Changing the side chains of a nanobody against a BON domain-containing protein

The target is a BON domain-containing protein from Hyphomicrobiales: MAWWIPGSRDVINGIAVTPPEQDAPILVEEAVRLALEKDPLVDAAQVRVGVRRRVVRLTGWTKTEAIRAAAEADAWFVFSVDDVINEIEVGS

The starting nanobody, numbered sequentially like the target, is: QVQLQESGGGLVQAGGSLRLSCAASGSISSSWKMTWYRQAPGKQREWVATMLSLGYAKYASSVEGRFTLSRDNAKNTVYLQMNSLKPEDTAVYYCNLLQRSSEYWGQGTQVTVSS

Folding the sequences together gives this model.
Amino acid sequence: MAWWIPGSRDVINGIAVTPPEQDAPILVEEAVRLALEKDPLVDAAQVRVGVRRRVVRLTGWTKTEAIRAAAEADAWFVFSVDDVINEIEVGS
Amino acid sequence: QVQLQESGGGLVQAGGSLRLSCAASGSISSSWKMTWYRQAPGKQREWVATMLSLGYAKYASSVEGRFTLSRDNAKNTVYLQMNSLKPEDTAVYYCNLLQRSSEYWGQGTQVTVSS
Repeated sequence: MAWWIPGSRDVINGIAVTPPEQDAPILVEEAVRLALEKDPLVDAAQVRVGVRRRVVRLTGWTKTEAIRAAAEADAWFVFSVDDVINEIEVGS
Repeated sequence: QVQLQESGGGLVQAGGSLRLSCAASGSISSSWKMTWYRQAPGKQREWVATMLSLGYAKYASSVEGRFTLSRDNAKNTVYLQMNSLKPEDTAVYYCNLLQRSSEYWGQGTQVTVSS
């Protein structure tokens, strides 16, 4: 529920707790996809999101490095993300 | 391994300013998330602000406009500039680093804001 709030996975709704989301990678993936969809800089249809044990892997391509970085930031700011591996290719 | 050390806490009157530092030593990744939390006596730990290695930052609504994150990459240090401090900002402030699926915490620095 509070996965849109930036910060540690130990903080839900501004309160530090131990969250159970380590067993729910589909919820992390959905949160990252939504964050990408809400970012006007990012064409979410061209970015693929994979999640395992709170590690997000981004693949696909973007037009510029600035857009690639924006997509990575969107993933990092999802509350329960512990690491982002950015494999997005930049078109030229 | 990574070690984090906070500094810059202290006693300040309401309306004053402090700058906290979180210095990291050890093997620092090119991709990371550093977060400031705070905990007041008898309360649960609260998210304050987050900075990414990419340079992006976000702030809790209670501190937005008053607190600013910055960094010095040569020193592997993130700073939290705290302006217009209020008594409710009184807490122990902790820095947290996430990199390569690992989490690191500092020991905390006390901030006390008197009315």

All structures and outcomes here are computed predictions, and no binding has been measured experimentally.

1. Leu52Phe, in the nanobody's CDR2, is strongly disfavored by the calculation. In the parent sequence, meaning the best design so far, Leu52 rests against Ala73, Trp76 and Phe77 on a target helix. The mutant has no reliably predicted binding position. Phenylalanine is also hydrophobic, but its rigid ring may be too bulky beside two target aromatics.

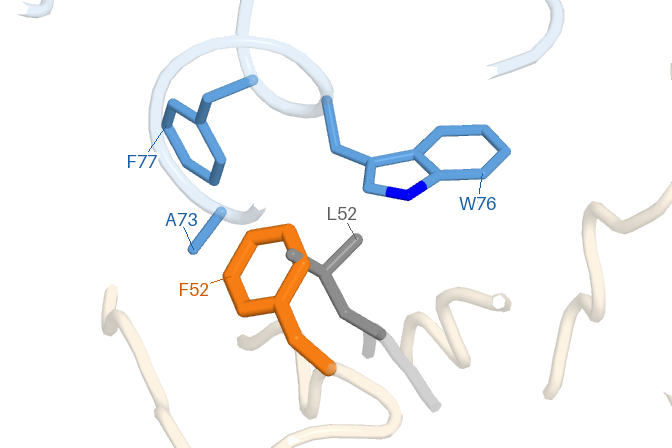
Leu52Phe beside target Ala73, Trp76 and Phe77, with the old side chain gray, the new one orange and target residues blue. The close-ups each come from a single predicted structure, whose polar contacts are dashed; the text follows the consensus of the predictions, so the two can differ.

2. Leu54Tyr and Tyr56Leu together are expected to hurt badly. In the parent's CDR2, Leu54 lies against target Glu72 and Ala73, while Tyr56 covers target Ala73 and Phe77. With the two exchanged, no convincing complex forms. Composition is unchanged, so the placement of the ring and the aliphatic chain seems to matter.

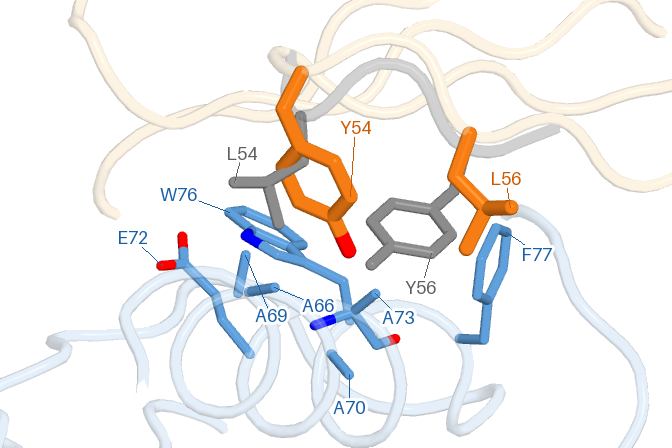
Leu54Tyr and Tyr56Leu laid onto the parent's pose, near target Glu72, Ala73 and Phe77.

3. A triple CDR2 mutant, Leu52Met, Tyr56Met and Lys58Met, is predicted to be very harmful. All three original side chains touch target Phe77, and the mutant's placement is uncertain. Flexible methionines may reproduce their shapes poorly, and a positive charge is lost too, but the effects cannot be separated.

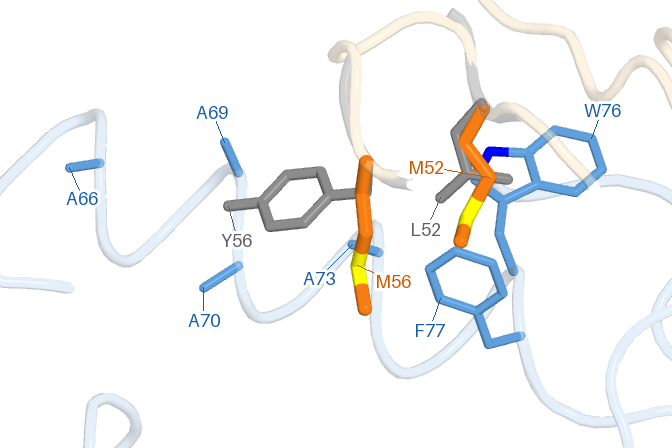
Leu52Met and Tyr56Met laid onto the parent's pose, near target Ala73, Trp76 and Phe77.

4. The calculation strongly disfavors Lys58Val in CDR2. Lysine has a long hydrocarbon stem, which here lies against target Phe77, and with valine no dependable pose emerges. The short, branched replacement probably lacks the reach, and it also removes the charged tip.

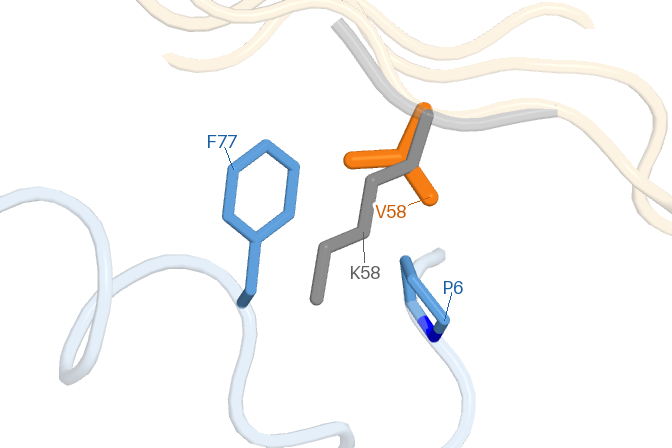
Lys58Val laid onto the parent's pose, with target Pro6 and Phe77.

5. Ser31Thr, in CDR1, is expected to hurt. Ser31 hydrogen bonds to target Glu72 and Trp76, whereas Thr31 keeps no consistent contact. The nanobody shifts, and its Lys33 gains a hydrogen bond to the backbone of target Val78 without making up the loss. Threonine retains the hydroxyl, but its extra methyl may keep that group from its partners.

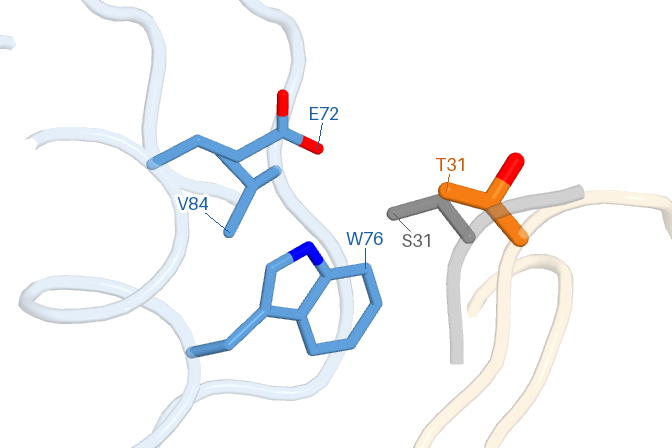
Ser31Thr with target Glu72, Trp76 and Val84.

6. Lys33Leu, in CDR1, is predicted to be highly harmful. Lys33 does two jobs: its stem leans on target Trp76, and its amino group donates hydrogen bonds to the backbone of target Trp76 and Val81. The mutant cannot be placed with confidence. Leucine offers only hydrophobic surface, which likely leaves those backbone carbonyls without a partner.

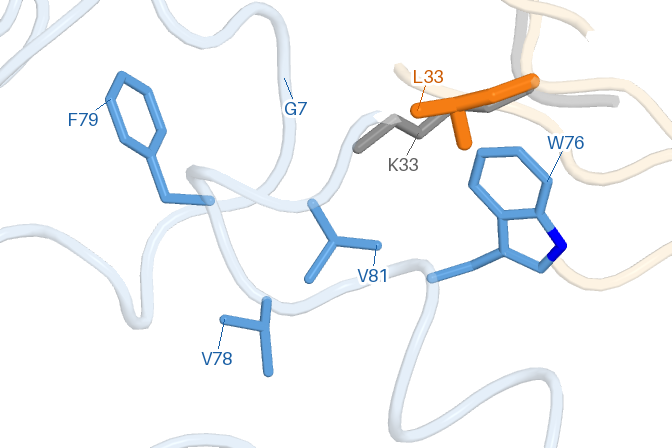
Lys33Leu laid onto the parent's pose, near target Trp76, Val78, Phe79 and Val81.

7. Lys58Arg in CDR2, with Ser101Gly in CDR3, is favored by the calculation, and this mutant becomes the parent sequence. The pose shifts, though Arg58 still meets target Phe77 and Gly101 keeps the backbone hydrogen bond to target Asp83. Arginine's flat guanidinium group may suit an aromatic neighbor, and glycine may let the loop relax. The contacts do not show which change matters.

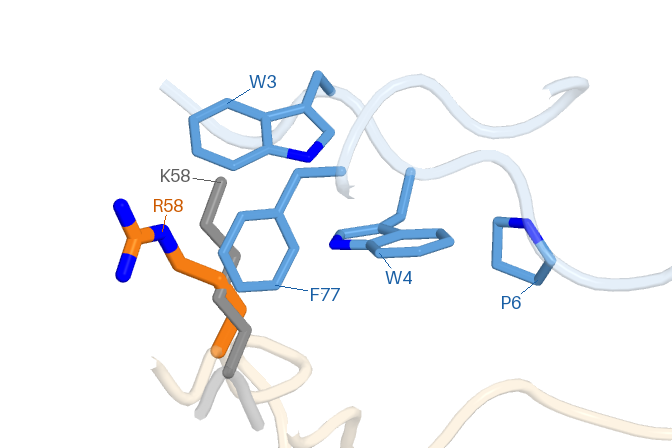
Lys58Arg with target Trp3, Trp4, Pro6 and Phe77.

8. Arg58Ser in CDR2 and Glu103Tyr in CDR3 are expected to hurt severely, so the parent stays. Arg58 contacts target Phe77, and Glu103 forms a salt bridge with target Arg9 in this parent. Serine is much shorter and tyrosine is uncharged, so both interactions are plausibly lost, and the mutant has no trustworthy pose.

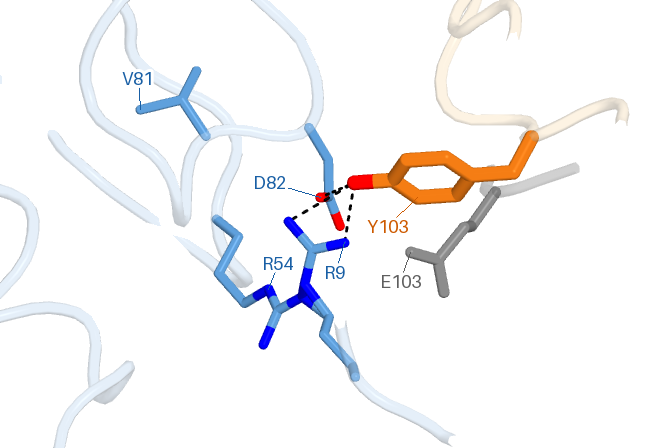
Glu103Tyr with target Arg9, Arg54, Val81 and Asp82.

9. Lys33Val, Arg58His and Gly101Asn, one change in each CDR, are strongly disfavored by the calculation. The original residues engage the target's Trp76 and Val81, its Phe77, and its Asp83, respectively. No reliable complex is predicted. Valine cannot replace lysine's hydrogen bonds, which echoes Lys33Leu, although the other changes may contribute.

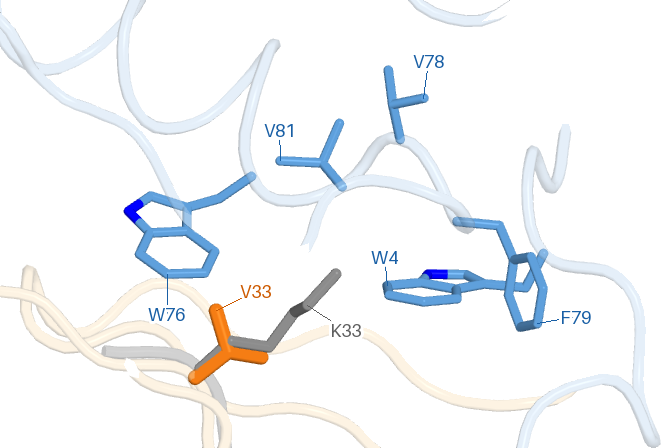
Lys33Val laid onto the parent's pose, near target Trp76, Val78, Phe79 and Val81.

10. Trp32Ile in CDR1, paired with Arg58Tyr in CDR2, is predicted to be very harmful. Trp32 only grazes target Trp76, while Arg58 sits against target Phe77, and the mutant finds no convincing position. Tyrosine may be a poor substitute for a flexible cation, or Trp32 may help shape its own loop.

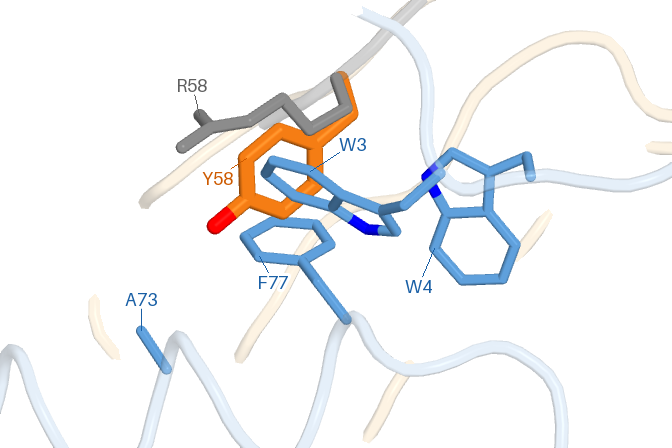
Arg58Tyr laid onto the parent's pose, near target Trp3, Trp4, Ala73 and Phe77.

11. The calculation disfavors Leu52Val in CDR2. Val52 still touches target Ala73, Trp76 and Phe77, but nanobody Leu54 trades its contact with target Ala73 for one with Ala69. Valine is a carbon shorter and may fill the space less snugly. Together with Leu52Phe, this suggests a narrow tolerance for size.

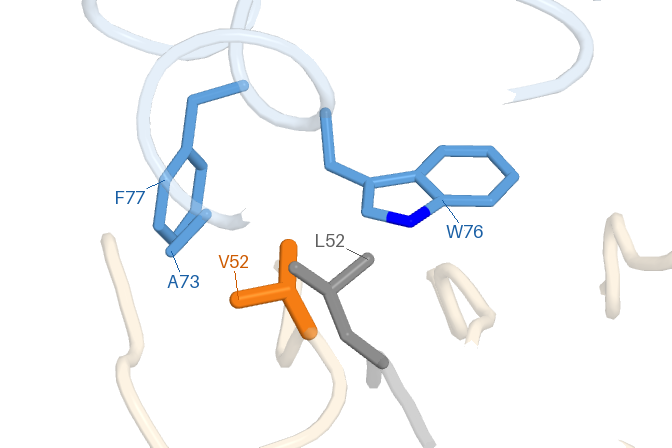
Leu52Val with target Ala73, Trp76 and Phe77.

12. Ser31Asn in CDR1 and Glu103Ser in CDR3 are expected to hurt. Ser31's hydrogen bonds to target Glu72 and Trp76 fade to glancing contacts, and Ser103 merely brushes target Arg9 and Asp10 where glutamate bridged to Arg9. The pose moves, and nanobody Tyr56 gains contact with target Ala69 and a hydrogen bond to the Ala70 backbone. These gains apparently do not repay the lost polar interactions.

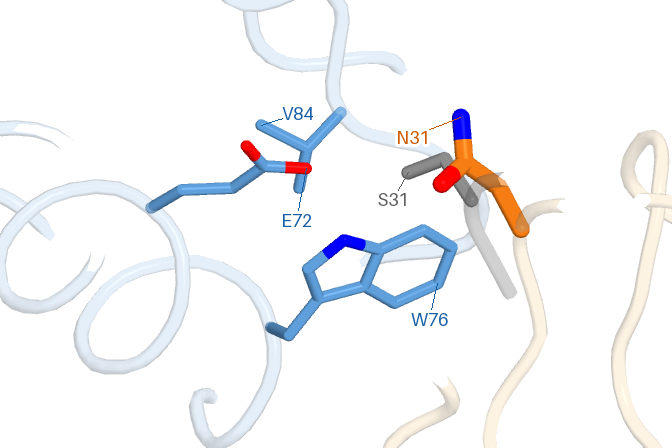
Ser31Asn with target Glu72, Trp76 and Val84.

13. Thr50Ser and Arg58Leu, both in CDR2, are predicted to be highly harmful. Each original residue presses against target Phe77, and the mutant's binding position is unresolved. Serine lacks threonine's methyl, and leucine lacks arginine's length and charge, so together they may leave that ring poorly covered.

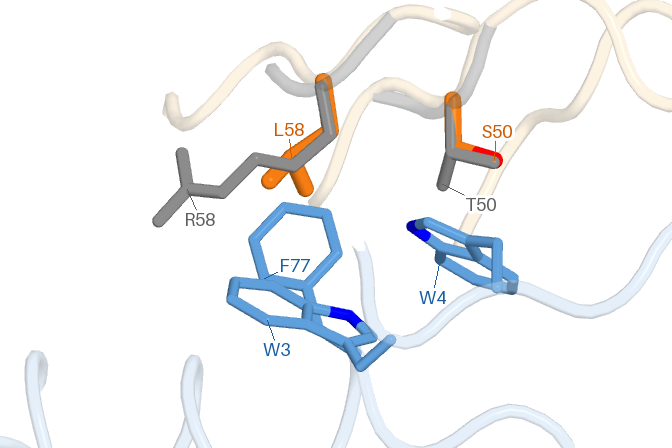
Thr50Ser and Arg58Leu laid onto the parent's pose, with target Trp3, Trp4 and Phe77.

14. Leu52Ile in CDR2, with Arg100Trp in CDR3, is strongly disfavored by the calculation. Ile52 keeps leucine's contacts with target Ala73, Trp76 and Phe77, and Trp100, like arginine, only skims target Asp83. Nanobody Leu54 adds a contact with target Ala69. The contacts do not explain so large a drop, though isoleucine, like valine, branches close to the backbone and may fit less well.

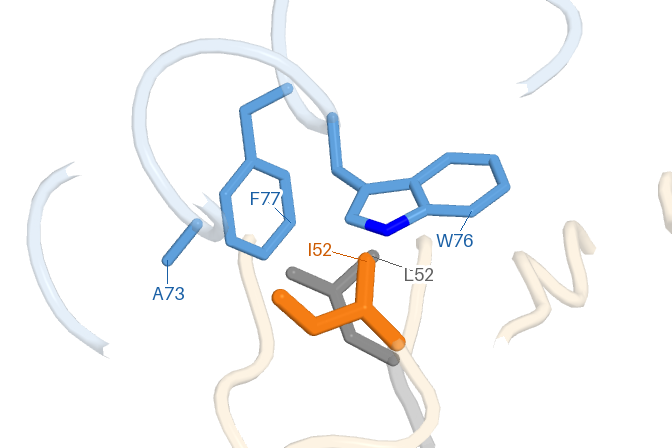
Leu52Ile with target Ala73, Trp76 and Phe77.

15. Leu98Val, in CDR3, is predicted to be helpful and is carried into the parent sequence. Leu98 touches target Arg9 and Asp82, whereas Val98 keeps only Asp82. Elsewhere, nanobody Lys33 gains a hydrogen bond to the target Phe79 backbone, framework Gln44 meets target Ile15, and framework Arg45 forms a backbone-to-backbone hydrogen bond with target Ala16. The smaller side chain may let the surrounding surfaces settle together.

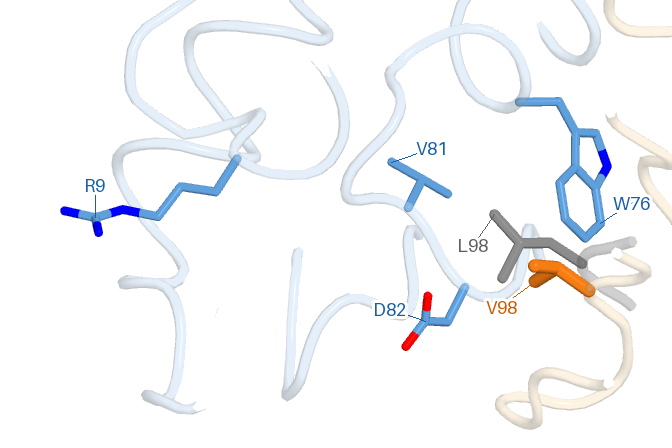
Leu98Val with target Arg9, Trp76, Val81 and Asp82.

16. Lys33Arg in CDR1, with Glu103Asp in CDR3, is predicted to be harmless but no real gain, and is not kept. Arg33 preserves lysine's contact with target Trp76 and its hydrogen bonds to the backbone of target Trp76, Val78, Phe79 and Val81. It also leans on Phe79, but lies near the like charge of target Arg9. Asp103 touches Arg9, where Glu103 now has no stable contact. Nanobody Thr50 and Val98 pick up target Phe79 and Trp76, respectively. Repulsion may offset the added packing.

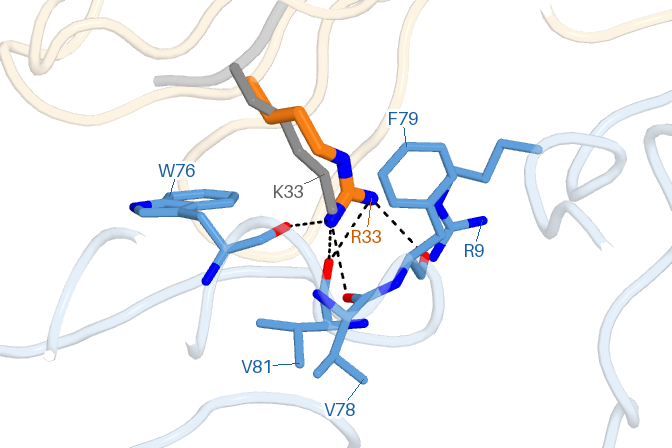
Lys33Arg with target Arg9, Trp76, Val78, Phe79 and Val81.

17. Lys33Arg in CDR1, with Leu54Val and Ala57Thr in CDR2, is expected to help, and all three enter the parent sequence. Arg33 again keeps the backbone hydrogen bonds and adds target Phe79, despite nearby Arg9. Val54 touches target Ala69 as well as Glu72 and Ala73, while Thr57, like alanine, hardly reaches target Phe77. As the pose shifts, nanobody Ser31 bonds to the target Val84 backbone, Thr50 meets target Phe79, and Tyr56 meets target Ala70. Framework Arg45 and Trp47 lose their backbone bonds to target Ala16 and Gly14. A closer fit along the helix may be the benefit, but no single change can be credited.

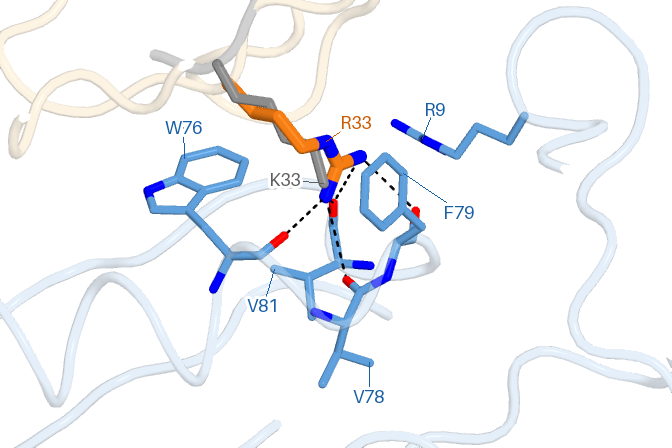
Lys33Arg in this mutant, with target Arg9, Trp76, Val78, Phe79 and Val81.

18. Two reversions, Arg33Lys and Val54Leu, combined with Glu103Asp, are disfavored by the calculation. Lys33 retains the backbone hydrogen bonds but loses packing against target Phe79, and Leu54 loses target Ala69. The pose shifts, undoing the recent gains of nanobody Ser31, Thr50 and Tyr56. Asp103 forms a salt bridge with target Arg9, which Glu103 only grazed, yet this seems worth less than the fit given up.

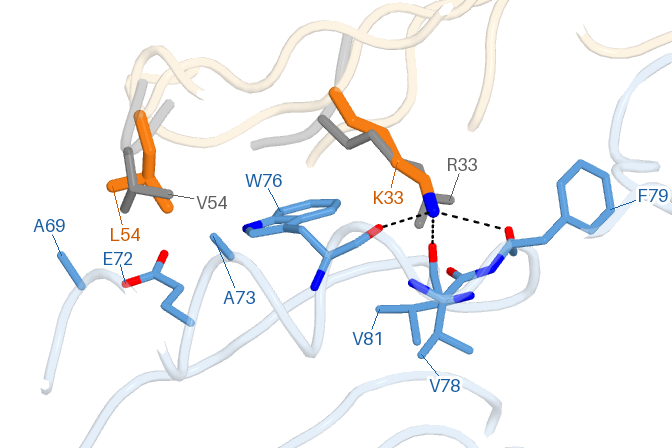
Arg33Lys and Val54Leu with target Ala69, Glu72, Ala73, Trp76 and Phe79.

19. Arg33Phe, Thr57Met and Val98Arg, spread across the three CDRs, are expected to hurt greatly. In the parent, Arg33 bonds to the target backbone, Thr57 skims target Phe77, and Val98 nestles against target Trp76 and Asp82. The mutant yields no dependable pose. Phenylalanine cannot donate those hydrogen bonds, and arginine may crowd a site where shrinking leucine to valine was favored.

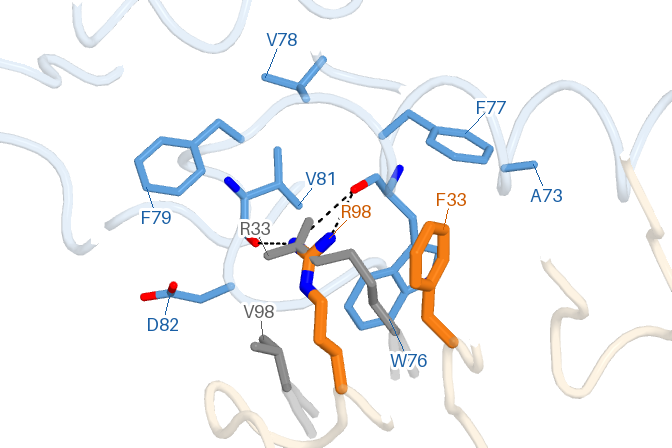
Arg33Phe and Val98Arg with target Trp76, Val78, Phe79, Val81 and Asp82.

The best design overall is mutant 17, which carries Lys33Arg, Leu54Val, Ala57Thr, Lys58Arg, Leu98Val and Ser101Gly. The calculation strongly favors it over the starting nanobody and predicts its interface with confidence.

Its sequence is: QVQLQESGGGLVQAGGSLRLSCAASGSISSSWRMTWYRQAPGKQREWVATMLSVGYTRYASSVEGRFTLSRDNAKNTVYLQMNSLKPEDTAVYYCNLVQRGSEYWGQGTQVTVSS

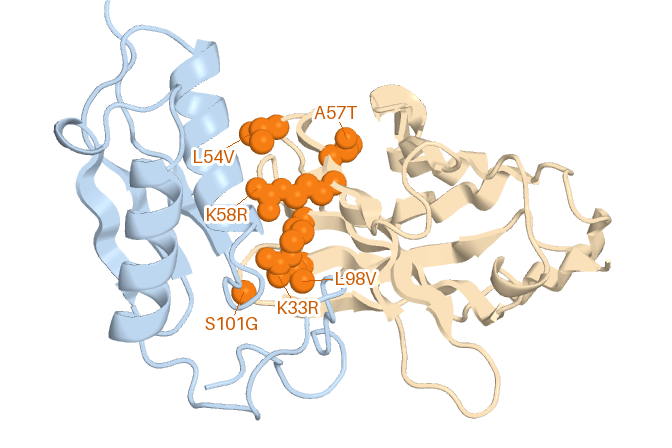
The whole final complex, with the target pale blue, the nanobody pale orange and side chains that differ from the start as orange spheres.

The predictions favor a binder that closely covers the target helix from Ala69 to Phe77. In the nanobody, that means leucine at 52, a compact valine at 54, and Thr50 and Tyr56 around target Phe77, with a long cation, arginine in the best design, at 58. Of these, only positions 52 and 58 are changed on their own.

The target loop that follows the helix calls for hydrogen bond donors. Lysine or arginine at nanobody position 33 reaches its backbone while lying against target Trp76, and the small Ser31 bonds to target Glu72, Trp76 and Val84. In CDR3, valine is favored over leucine at 98, and Gly101 contributes a backbone hydrogen bond to target Asp82. Framework Arg45 adds a salt bridge to target Asp10, while a bridge from position 103 to target Arg9 appears dispensable.

The predictions argue against hydrophobic replacements at nanobody position 33, short or uncharged residues at 58, anything larger than serine at 31, and departures from leucine at 52. The favored changes are mostly modest ones that adjust the fit while keeping the bonds to the target loop and the cover over its Trp76 and Phe77.